A site built from short strands and exposed loops poses a mixed chemical problem: a binder has to cover nonpolar side chains, satisfy open backbone groups and accommodate charges of both signs. The target here, a bacterial 4-fold beta flower domain-containing protein, presented such a site to a nanobody of 126 residues.

The target sequence, which may be one domain of the protein, was: MEISLFNKSGKPVAYIAADGKTIYLWDGRPVAYVSEDKVYDWNGRQLGWFNNGTIFDIYGLRSGFIRSKSPIATEMEPLKPQKHLKPAKGERQSQVLKPVLCYGYSSKNLEDLLEAGGQR

The starting nanobody was: DVQLVESGGGLVQAGGSLRVSCAASGRTDSRPVMGWFRQAPGKEREFVAAIIWNLGITYYADSVKGRFTISRDSAKNTVYLQMNSLKPEDTAVYYCAAQESVYDTDRMYERDVDYWGQGTQVTVSS

Predicted structure:
């Protein structure tokens, strides 16, 4: 079972695969993965934080949500295209200093945060 | 292959607390979901709690919500069940369980469990 991720407008733009860690954009491109409280791209760059069903940008501001954690009404999920093949994981960066995680919204939509880290 | 070993069971008075542990061995990417079931004498095994390892998302059976907390420690490759406000009805053998995939986002079902521990006895006396 896949876990839908919604942006701050309540739109389903990504999902976590049944492996419980890989993040795909809705179009099936693998762009990130979750490791404990951190979200990484495939080159090992940290994109943000994951805490209790919320994705935060690197500054600790909210960018995305699972359905049960969305602060606004969520839209119905469309059909998912076929997943693309996952790339090999790159070496992770050194640990980034964790900010205070806040209720404020990120300036980036979730899909933009995830694309900015991923190379295709 | 994954092996699960429970520990920390014992005898405790009603109202007391106890923490059981489940140490996992083998491949960590083979068990994205871990959790606990329990079986009281003469009853079927029932779901207690689960955690999605890489996400930290937790689920609880209604009978234990607010009293039990599941957590994990990645450095020790271990899942914990902290049991507070224990009742005699909590007396059971507690089994660690793991799944190779996320099947559900609200509980574990016994038929979807891929790996079981041997169980640890928890006895709550009045």
């Amino acid at each position: 079972m896949e876990i839908s991720l919604f942006n701050k407008s309540g739109k389903p733009v990504a999902y976590i695969a049944a492996d419980g860690k890989t993040i795909y954009l809705w179009d099936g491109r693998p762009v990130a993965y979750v490791s404990e409280d951190k979200v990484y791209d495939w080159n090992g760059r940290q994109l943000g934080w994951f805490n209790n069903g919320t994705i935060f940008d690197i500054y600790g501001l909210r960018s995305g949500f699972i359905r049960s954690k969305s602060p606004i009404a969520t839209e119905m999920e469309p059909l998912k295209p076929q997943k693309h093949l996952k790339p090999a994981k790159g070496e992770r960066q050194s640990q980034v200093l964790k900010p205070v995680l806040c209720y404020g919204y990120s300036s980036k939509n979730l899909e933009d945060l995830l694309e900015a880290g991923g190379q295709r | 292959d994954v092996q699960l070993v429970e520990s920390g069971g014992g005898l405790v008075q009603a109202g007391g607390s106890l923490r059981v542990s489940c140490a996992a061995s083998g491949r960590t990417d083979s068990r994205p979901v871990m959790g606990w079931f329990r079986q009281a004498p003469g009853k079927e095994r029932e779901f207690v709690a689960a955690i999605i390892w890489n996400l930290g998302i937790t689920y609880y059976a209604d009978s234990v919500k607010g009293r039990f907390t599941i957590s994990r420690d990645s450095a020790k490759n271990t899942v914990y069940l902290q049991m507070n406000s224990l009742k005699p009805e909590d007396t059971a053998v507690y089994y660690c369980a793991a799944q190779e995939s996320v099947y559900d986002t609200d509980r574990m079902y016994e038929r979807d469990v891929d790996y079981w521990g041997q169980g640890t006895q928890v006895t709550v006396s009045s």

All structures and outcomes described here came from computation, and none was checked at the bench. Residues are numbered sequentially along each chain, so nanobody positions do not follow a standard antibody scheme.

In the starting model, the nanobody's CDR2 loop covered a largely nonpolar patch. Leu55 lay against the target's Ile16, Gly20, Val34 and Phe50, Ile57 also met Phe50, and Asn54 rested on the target's Lys21 while sharing a backbone hydrogen bond with its Glu36. In CDR3, Ser101 and Val102 engaged the target's Ala18, Val102 also bonded to the backbone of its Met1, and Thr105 contacted Met1 and Ile3. Pro32 of CDR1 touched the target's Asp19, and the framework residue Ser74 hydrogen-bonded to Glu36. Each round made one swap in the template, meaning the best design up to that point, and was judged against it.

Round 1 changed Ser101 to Arg in CDR3, and computed binding went up. The serine had hydrogen-bonded to the backbone of the target's Ala18, whereas the arginine lay against that residue. The surrounding interface also adjusted: the nanobody's Asp29 formed a salt bridge with the target's Lys21, Ile57 reached the target's Gly53, and Val102 reached its Ile3. The backbone bonds from Asn54 to Glu36 and from Val102 to Met1 were lost, as was the contact of Thr105 with Ile3. A long, positive side chain may have suited a loop in which the target's Asp19 follows Ala18, although the arginine made no salt bridge itself. The Arg101 design became the template.

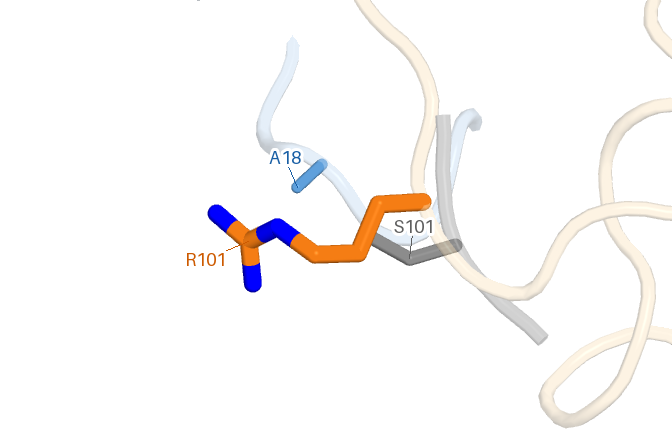
Ser101 to Arg beside the target's Ala18, with the old side chain in gray, the new one in orange and target residues in blue, as in the other close-ups. In every panel, a dashed line is a polar contact in that particular model; some don't hold up in repeat predictions, and the text doesn't count them.

In round 2, Asp29 to Glu in CDR1 left predicted binding about the same. Both acids formed a salt bridge with the target's Lys21, whose flexible side chain could presumably meet a carboxylate at either length. The template kept Asp29.

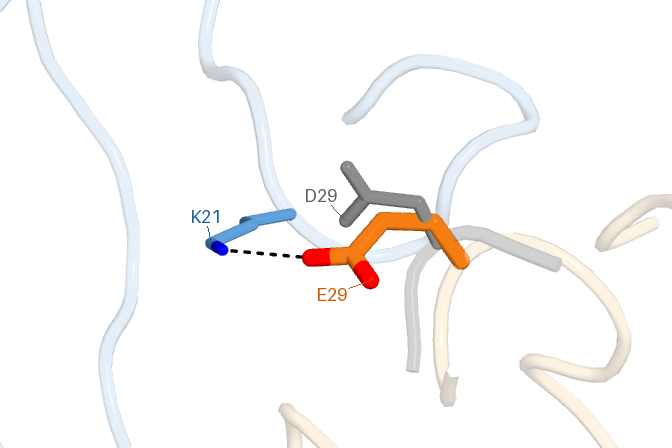
Asp29 to Glu, shown with the target's Lys21.

Round 3 swapped Tyr103 to Gly in CDR3, which the calculation disfavored. The tyrosine had only grazed the target's Met1 and Ile3, and the glycine retained a faint contact with Met1. Elsewhere, Val102 regained its backbone bond to Met1 but left the target's Gly20, Ile57 left Gly53, and the Asp29 salt bridge opened. With so little direct contact to lose, the ring may have mattered mainly for the shape of the loop, which glycine would make more flexible. Tyr103 stayed.

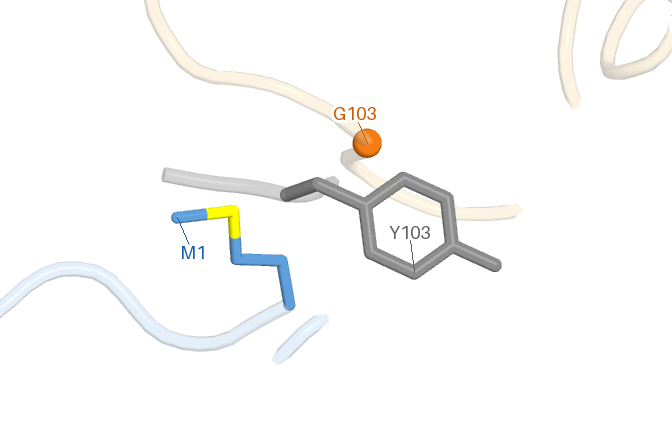
Tyr103 to Gly, shown with the target's Met1.

Round 4 tested Val102 to Ile, also in CDR3, and the variant was expected to be a weaker binder. Valine had fitted against the target's Ile3, Ala18 and Gly20, with a backbone hydrogen bond to Ala18. Isoleucine kept the Ala18 and Gly20 interactions and added a backbone bond to Met1, but lost Ile3. The nanobody's Asp104 gave up its own backbone bond to Met1 and its contact with Ile3, and moved away from the target's like-charged Glu77, while Thr105 settled against Met1 and Ile3. One extra carbon thus seemed enough to reseat the loop, and the swap was dropped.

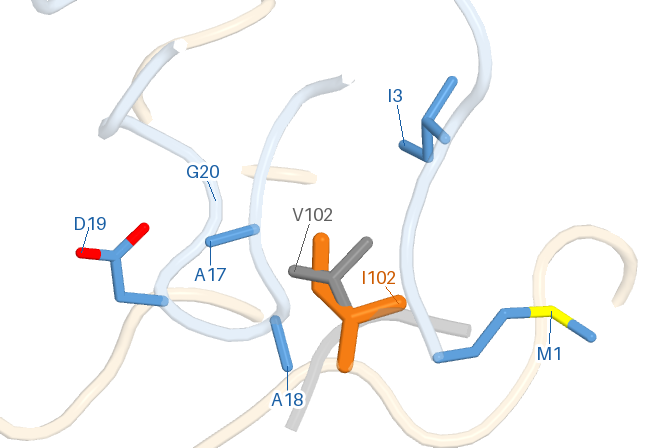
Val102 to Ile, shown with the target's Met1, Ile3 and the stretch from Ala17 to Gly20.

With Ile52 to Asp in CDR2, round 5 saw computed binding fall sharply. The isoleucine had been only in marginal contact with the target's Ile3, yet the variant could not be placed reliably on the target. That small contact did not account for so large an effect. A charge in this position may have been costly to shield from water, or may have unsettled the loop carrying Leu55 and Ile57. The template was unchanged.

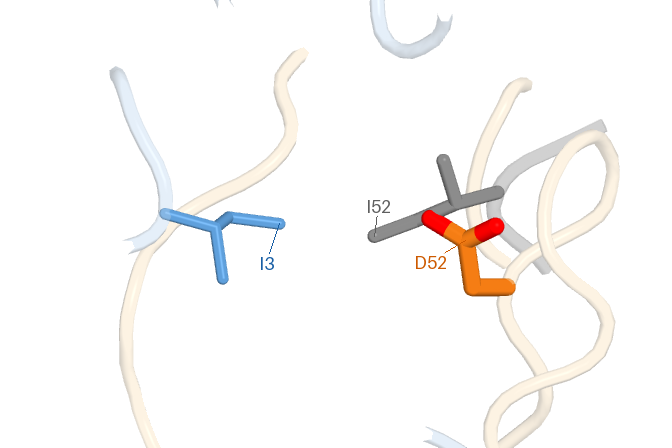
Ile52 to Asp, shown with the target's Ile3.

Round 6 changed Tyr103 to Ser, a swap strongly disfavored by the calculation. In place of the tyrosine's light contacts with the target's Met1 and Ile3, the serine made a backbone hydrogen bond to Met1, and the nanobody's Asp104 lost the corresponding bond. Both small replacements had now fared worse than tyrosine, consistent with a structural role for the ring, although the contacts did not explain why serine cost more than glycine. Tyr103 was again retained.

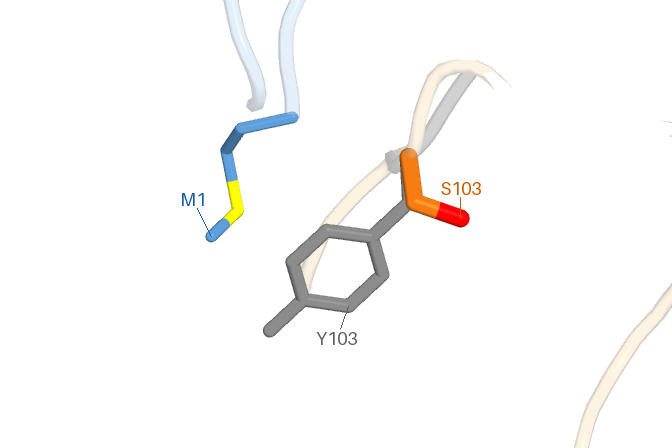
Tyr103 to Ser, shown with the target's Met1.

In round 7, Val102 to Gly lowered computed binding. The valine's contacts with the target's Ile3, Ala18 and Gly20 disappeared, along with its backbone bond to Ala18, leaving only a slight touch on Met1. The nanobody shifted on the target, so that Ile57 met the target's Asn52 and the backbone of Thr58 hydrogen-bonded to Asn52 and Lys69. Meanwhile Leu55 left Val34, Arg101 left Ala18, and the Asp29 salt bridge broke. The valine appeared to act as an anchor that the new polar contacts could not replace, and it was kept.

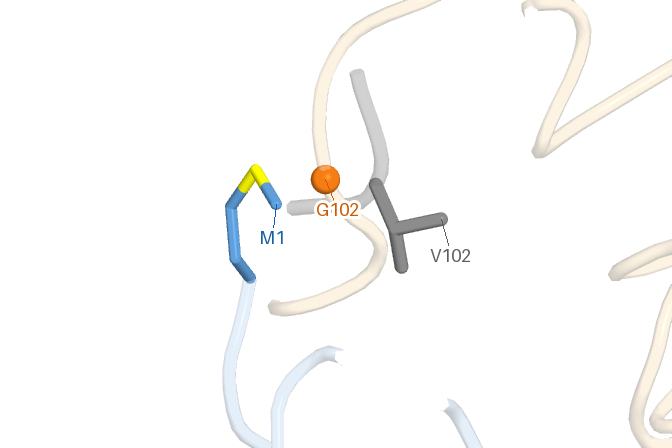
Val102 to Gly near the target's Met1, with the old binder laid onto the new pose.

Round 8 took Asp104 to Ser in CDR3, with little change in predicted binding. The aspartate had shared a backbone bond with the target's Met1 and lain against Glu2 and Ile3, but it had also sat close to the negative charge of Glu77. Serine only brushed Met1. Val102 took over the Met1 bond and Thr105 the Ile3 contact, while Val102 lost Ile3 and Gly20 and Ile57 lost Gly53. Relief from charge repulsion may have roughly offset the lost contacts. The swap was not carried forward.

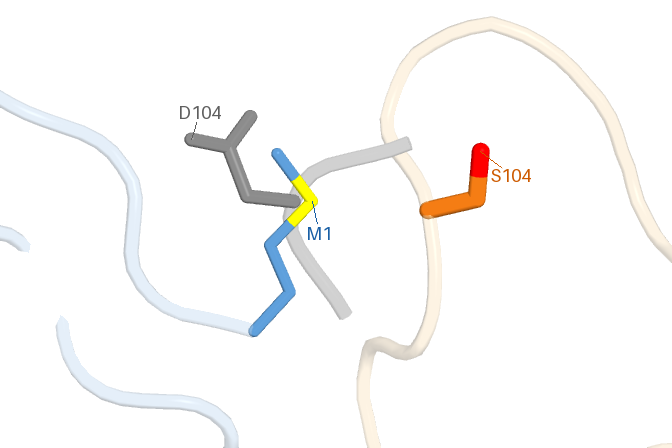
Asp104 to Ser near the target's Met1, with the old binder laid onto the new pose.

Round 9 introduced Asn54 to Tyr in CDR2, and the calculation favored it. Asparagine had rested on the target's Lys21 alone, whereas tyrosine covered both Gly20 and Lys21. A flat ring is well suited to lie over a glycine, which leaves the backbone exposed, and along the nonpolar stem of a lysine. This broader coverage probably outweighed the loss of contact between Ile57 and the target's Gly53. Tyr54 joined Arg101 in the template.

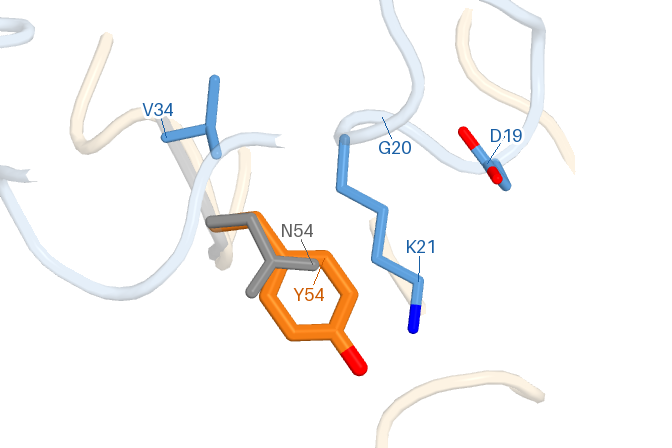
Asn54 to Tyr, shown with the target's Asp19, Gly20, Lys21 and Val34.

Round 10 changed Val102 to Met, giving a design expected to be a much weaker binder. Methionine preserved the valine's contacts with the target's Ile3, Ala18 and Gly20 and its backbone bond to Ala18, and added one to Met1. Its neighbors lost ground, however: Arg101 came away from Ala18, Asp104 lost its bond to Met1, and Asp29 parted from Lys21. The longer side chain apparently fitted only by displacing the residues around it, so Val102 remained.

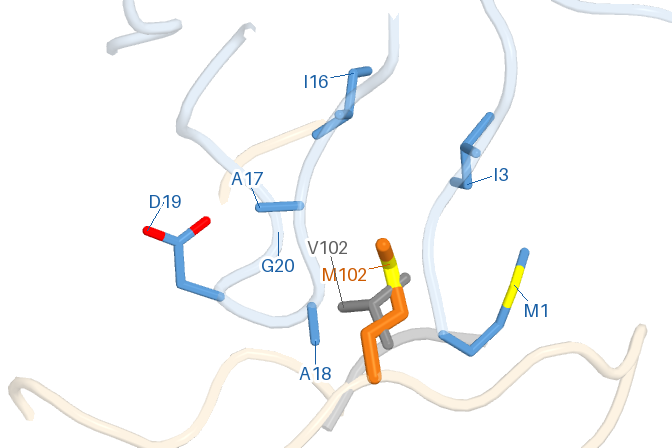
Val102 to Met, shown with the target's Met1, Ile3 and the stretch from Ile16 to Gly20.

In round 11, Arg101 to Gly was predicted to weaken binding. The arginine's close contact with the target's Ala18 dwindled to a marginal one, and no other contact changed. This suggested that the side chain contributed in its own right, although the added flexibility of glycine could also have played a part. The template kept Arg101.

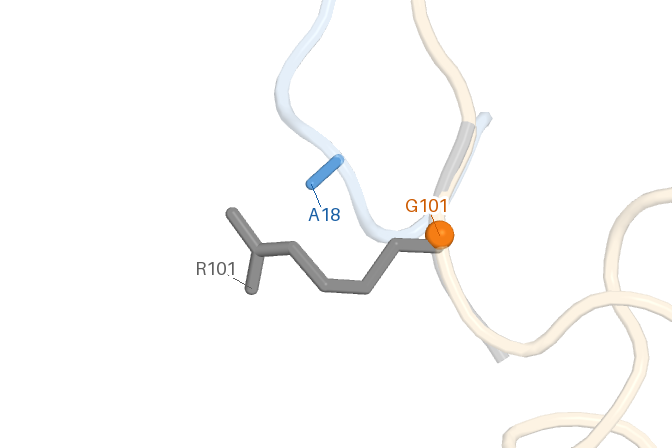
Arg101 to Gly, shown with the target's Ala18.

Round 12 swapped Arg101 to Glu, and computed binding dropped steeply. Glutamate still lay against the target's Ala18, so touching that residue was not sufficient. Val102 lost Ile3 and Gly20 and bonded to the Met1 backbone, Thr105 moved onto Met1 and Ile3, and the Asp29 salt bridge was lost. Arginine had outperformed neutral serine and glycine, and its advantage over glutamate was large. That pattern fitted a preference for positive charge near the target's Asp19, though no direct charge pair confirmed it. The swap was discarded.

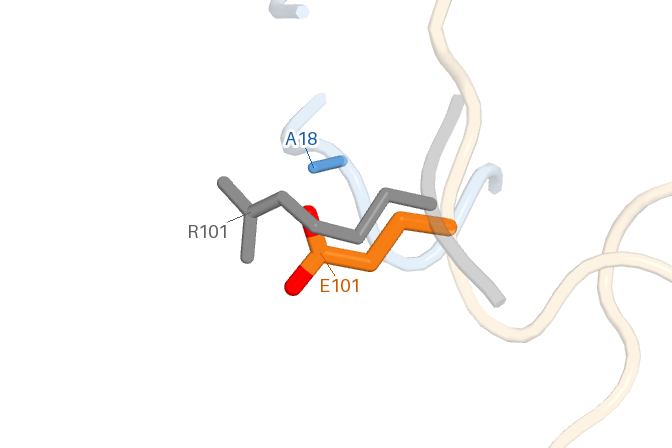
Arg101 to Glu, shown with the target's Ala18.

Ile57 to Ala in CDR2, the swap of round 13, was heavily disfavored by the calculation. Isoleucine had lain against the target's Phe50, and with alanine the modelling found no dependable binding arrangement. A methyl group was probably too short to cover the aromatic ring alongside the nanobody's Leu55. Ile57 was retained.

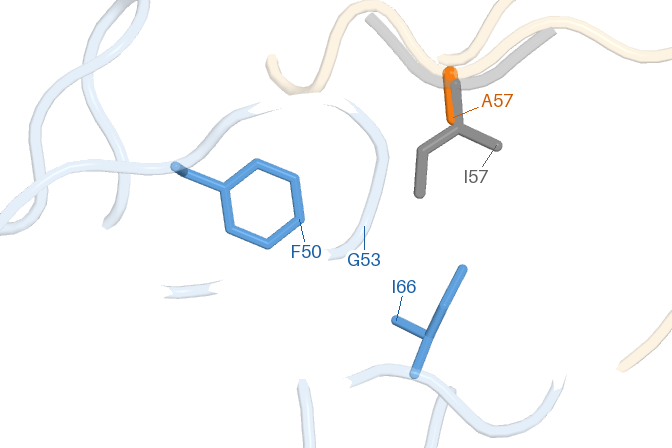
Ile57 to Ala near the target's Phe50, Gly53 and Ile66, with the variant laid onto the earlier design's pose.

Round 14 tried Ile57 to His, and this variant was expected to bind far more weakly. Its position on the target was again uncertain, so nothing could be identified that replaced the isoleucine's contact with the target's Phe50. Histidine offered bulk, but in a flat, polar form. Taken with alanine, it suggested that this position needed both sufficient size and nonpolar character. The template did not change.

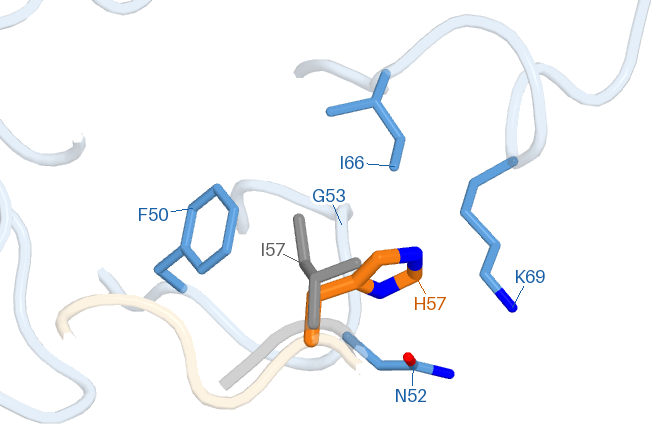
Ile57 to His near the target's Phe50, Asn52, Gly53, Ile66 and Lys69, with the variant laid onto the earlier design's pose.

In round 15, Val102 to Leu brought a large fall in computed binding. Leucine kept the contacts with the target's Ile3 and Ala18 and the backbone bond to Ala18, but lost Gly20 and added a backbone bond to Met1. As with methionine, Arg101 left Ala18, Asp104 lost its Met1 bond, and the Asp29 salt bridge opened. Every larger residue tried here had disturbed CDR3, and glycine had let the pose slide, pointing to a space that closely matched valine. Isoleucine may have been the mildest enlargement because it shares valine's branching next to the backbone. Val102 stayed in place.

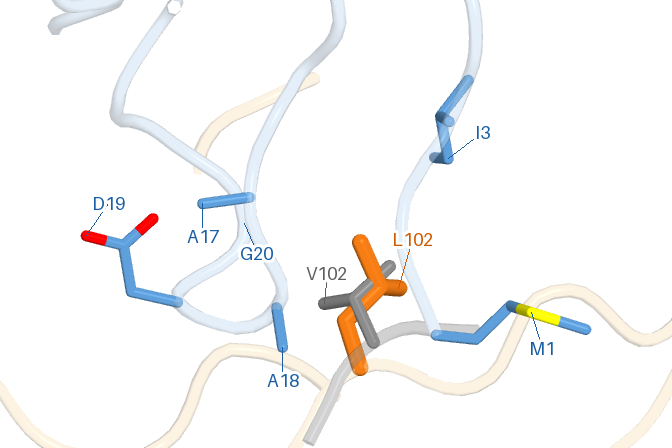
Val102 to Leu, shown with the target's Met1, Ile3 and the stretch from Ala17 to Gly20.

Round 16 changed Asp104 to Glu, and the result was expected to be a stronger binder. Glutamate preserved the backbone bond to the target's Met1 and the contact with Ile3, and it also reached the helix residue Arg67, lying against it and forming a salt bridge. The target's Glu77 remained nearby, so the like-charge pairing was not removed. The extra methylene seemed instead to give the acid a positive partner that aspartate had not reached, which would also fit the neutral outcome with serine. Glu104 was carried into the template.

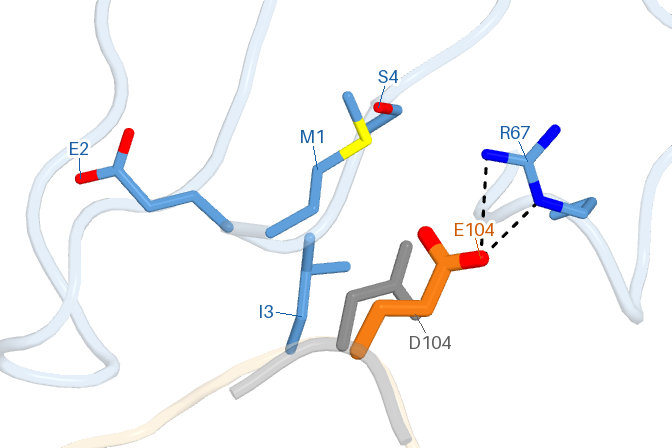
Asp104 to Glu, shown with the target's Met1, Glu2, Ile3, Ser4 and Arg67.

Round 17 swapped Ile52 to Leu, and the calculation showed no clear preference. Each residue made only glancing contact with the target's Ile3. The salt bridge between the nanobody's Asp29 and the target's Lys21 disappeared without evident cost, suggesting that it was not essential. Set beside the aspartate result, this implied that nonpolar character mattered more at position 52 than exact shape. Ile52 was kept.

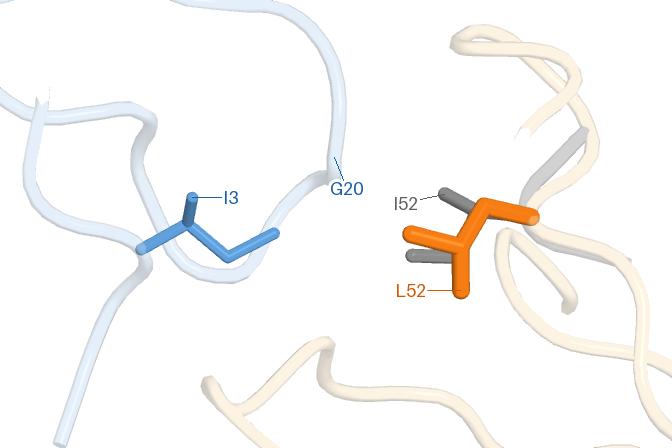
Ile52 to Leu, shown with the target's Ile3 and Gly20.

The best design overall was the round 16 template, which combined Asn54 to Tyr, Ser101 to Arg and Asp104 to Glu. It was predicted to bind far more strongly than the starting nanobody, and its interface was modelled with confidence.

Its sequence was: DVQLVESGGGLVQAGGSLRVSCAASGRTDSRPVMGWFRQAPGKEREFVAAIIWYLGITYYADSVKGRFTISRDSAKNTVYLQMNSLKPEDTAVYYCAAQERVYETDRMYERDVDYWGQGTQVTVSS

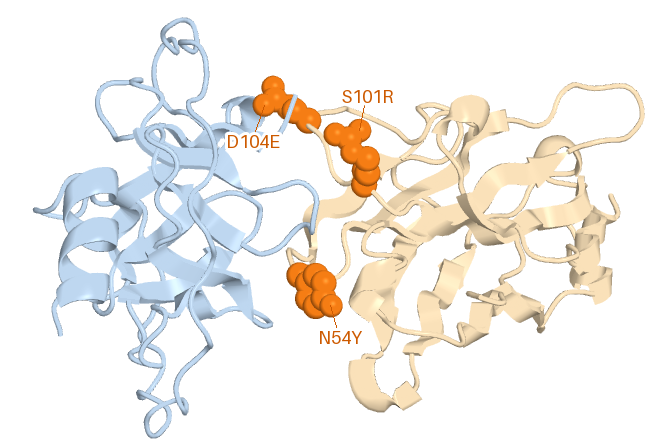
The whole final complex, with the target in pale blue, the nanobody in pale orange and the side chains that differ from the start as orange spheres.

Taken together, the predictions favored a binder that held this target through nonpolar contacts from CDR2 and a closely fitted CDR3. In CDR2, they favored an aromatic ring at position 54 over the target's Gly20 and Lys21, and a substantial aliphatic side chain at 57 against Phe50. Leu55 covered the target's Ile16, Gly20, Val34 and Phe50, although it was never varied. In CDR3, they favored arginine at 101, valine at 102 against the target's Ile3, Ala18 and Gly20, and an acid at 104 long enough to reach Arg67 while keeping the backbone bond to Met1. Either acid served at position 29 opposite the target's Lys21.

The calculations argued against enlarging or removing the side chain at 102, placing glycine or an acid at 101, and putting a small or polar residue at 57. They also favored keeping tyrosine at 103 and a nonpolar residue at 52, even though both scarcely met the target. Small residues at 103 and an acid at 52 were predicted to be costly, perhaps because these positions supported the loops that carried the interface.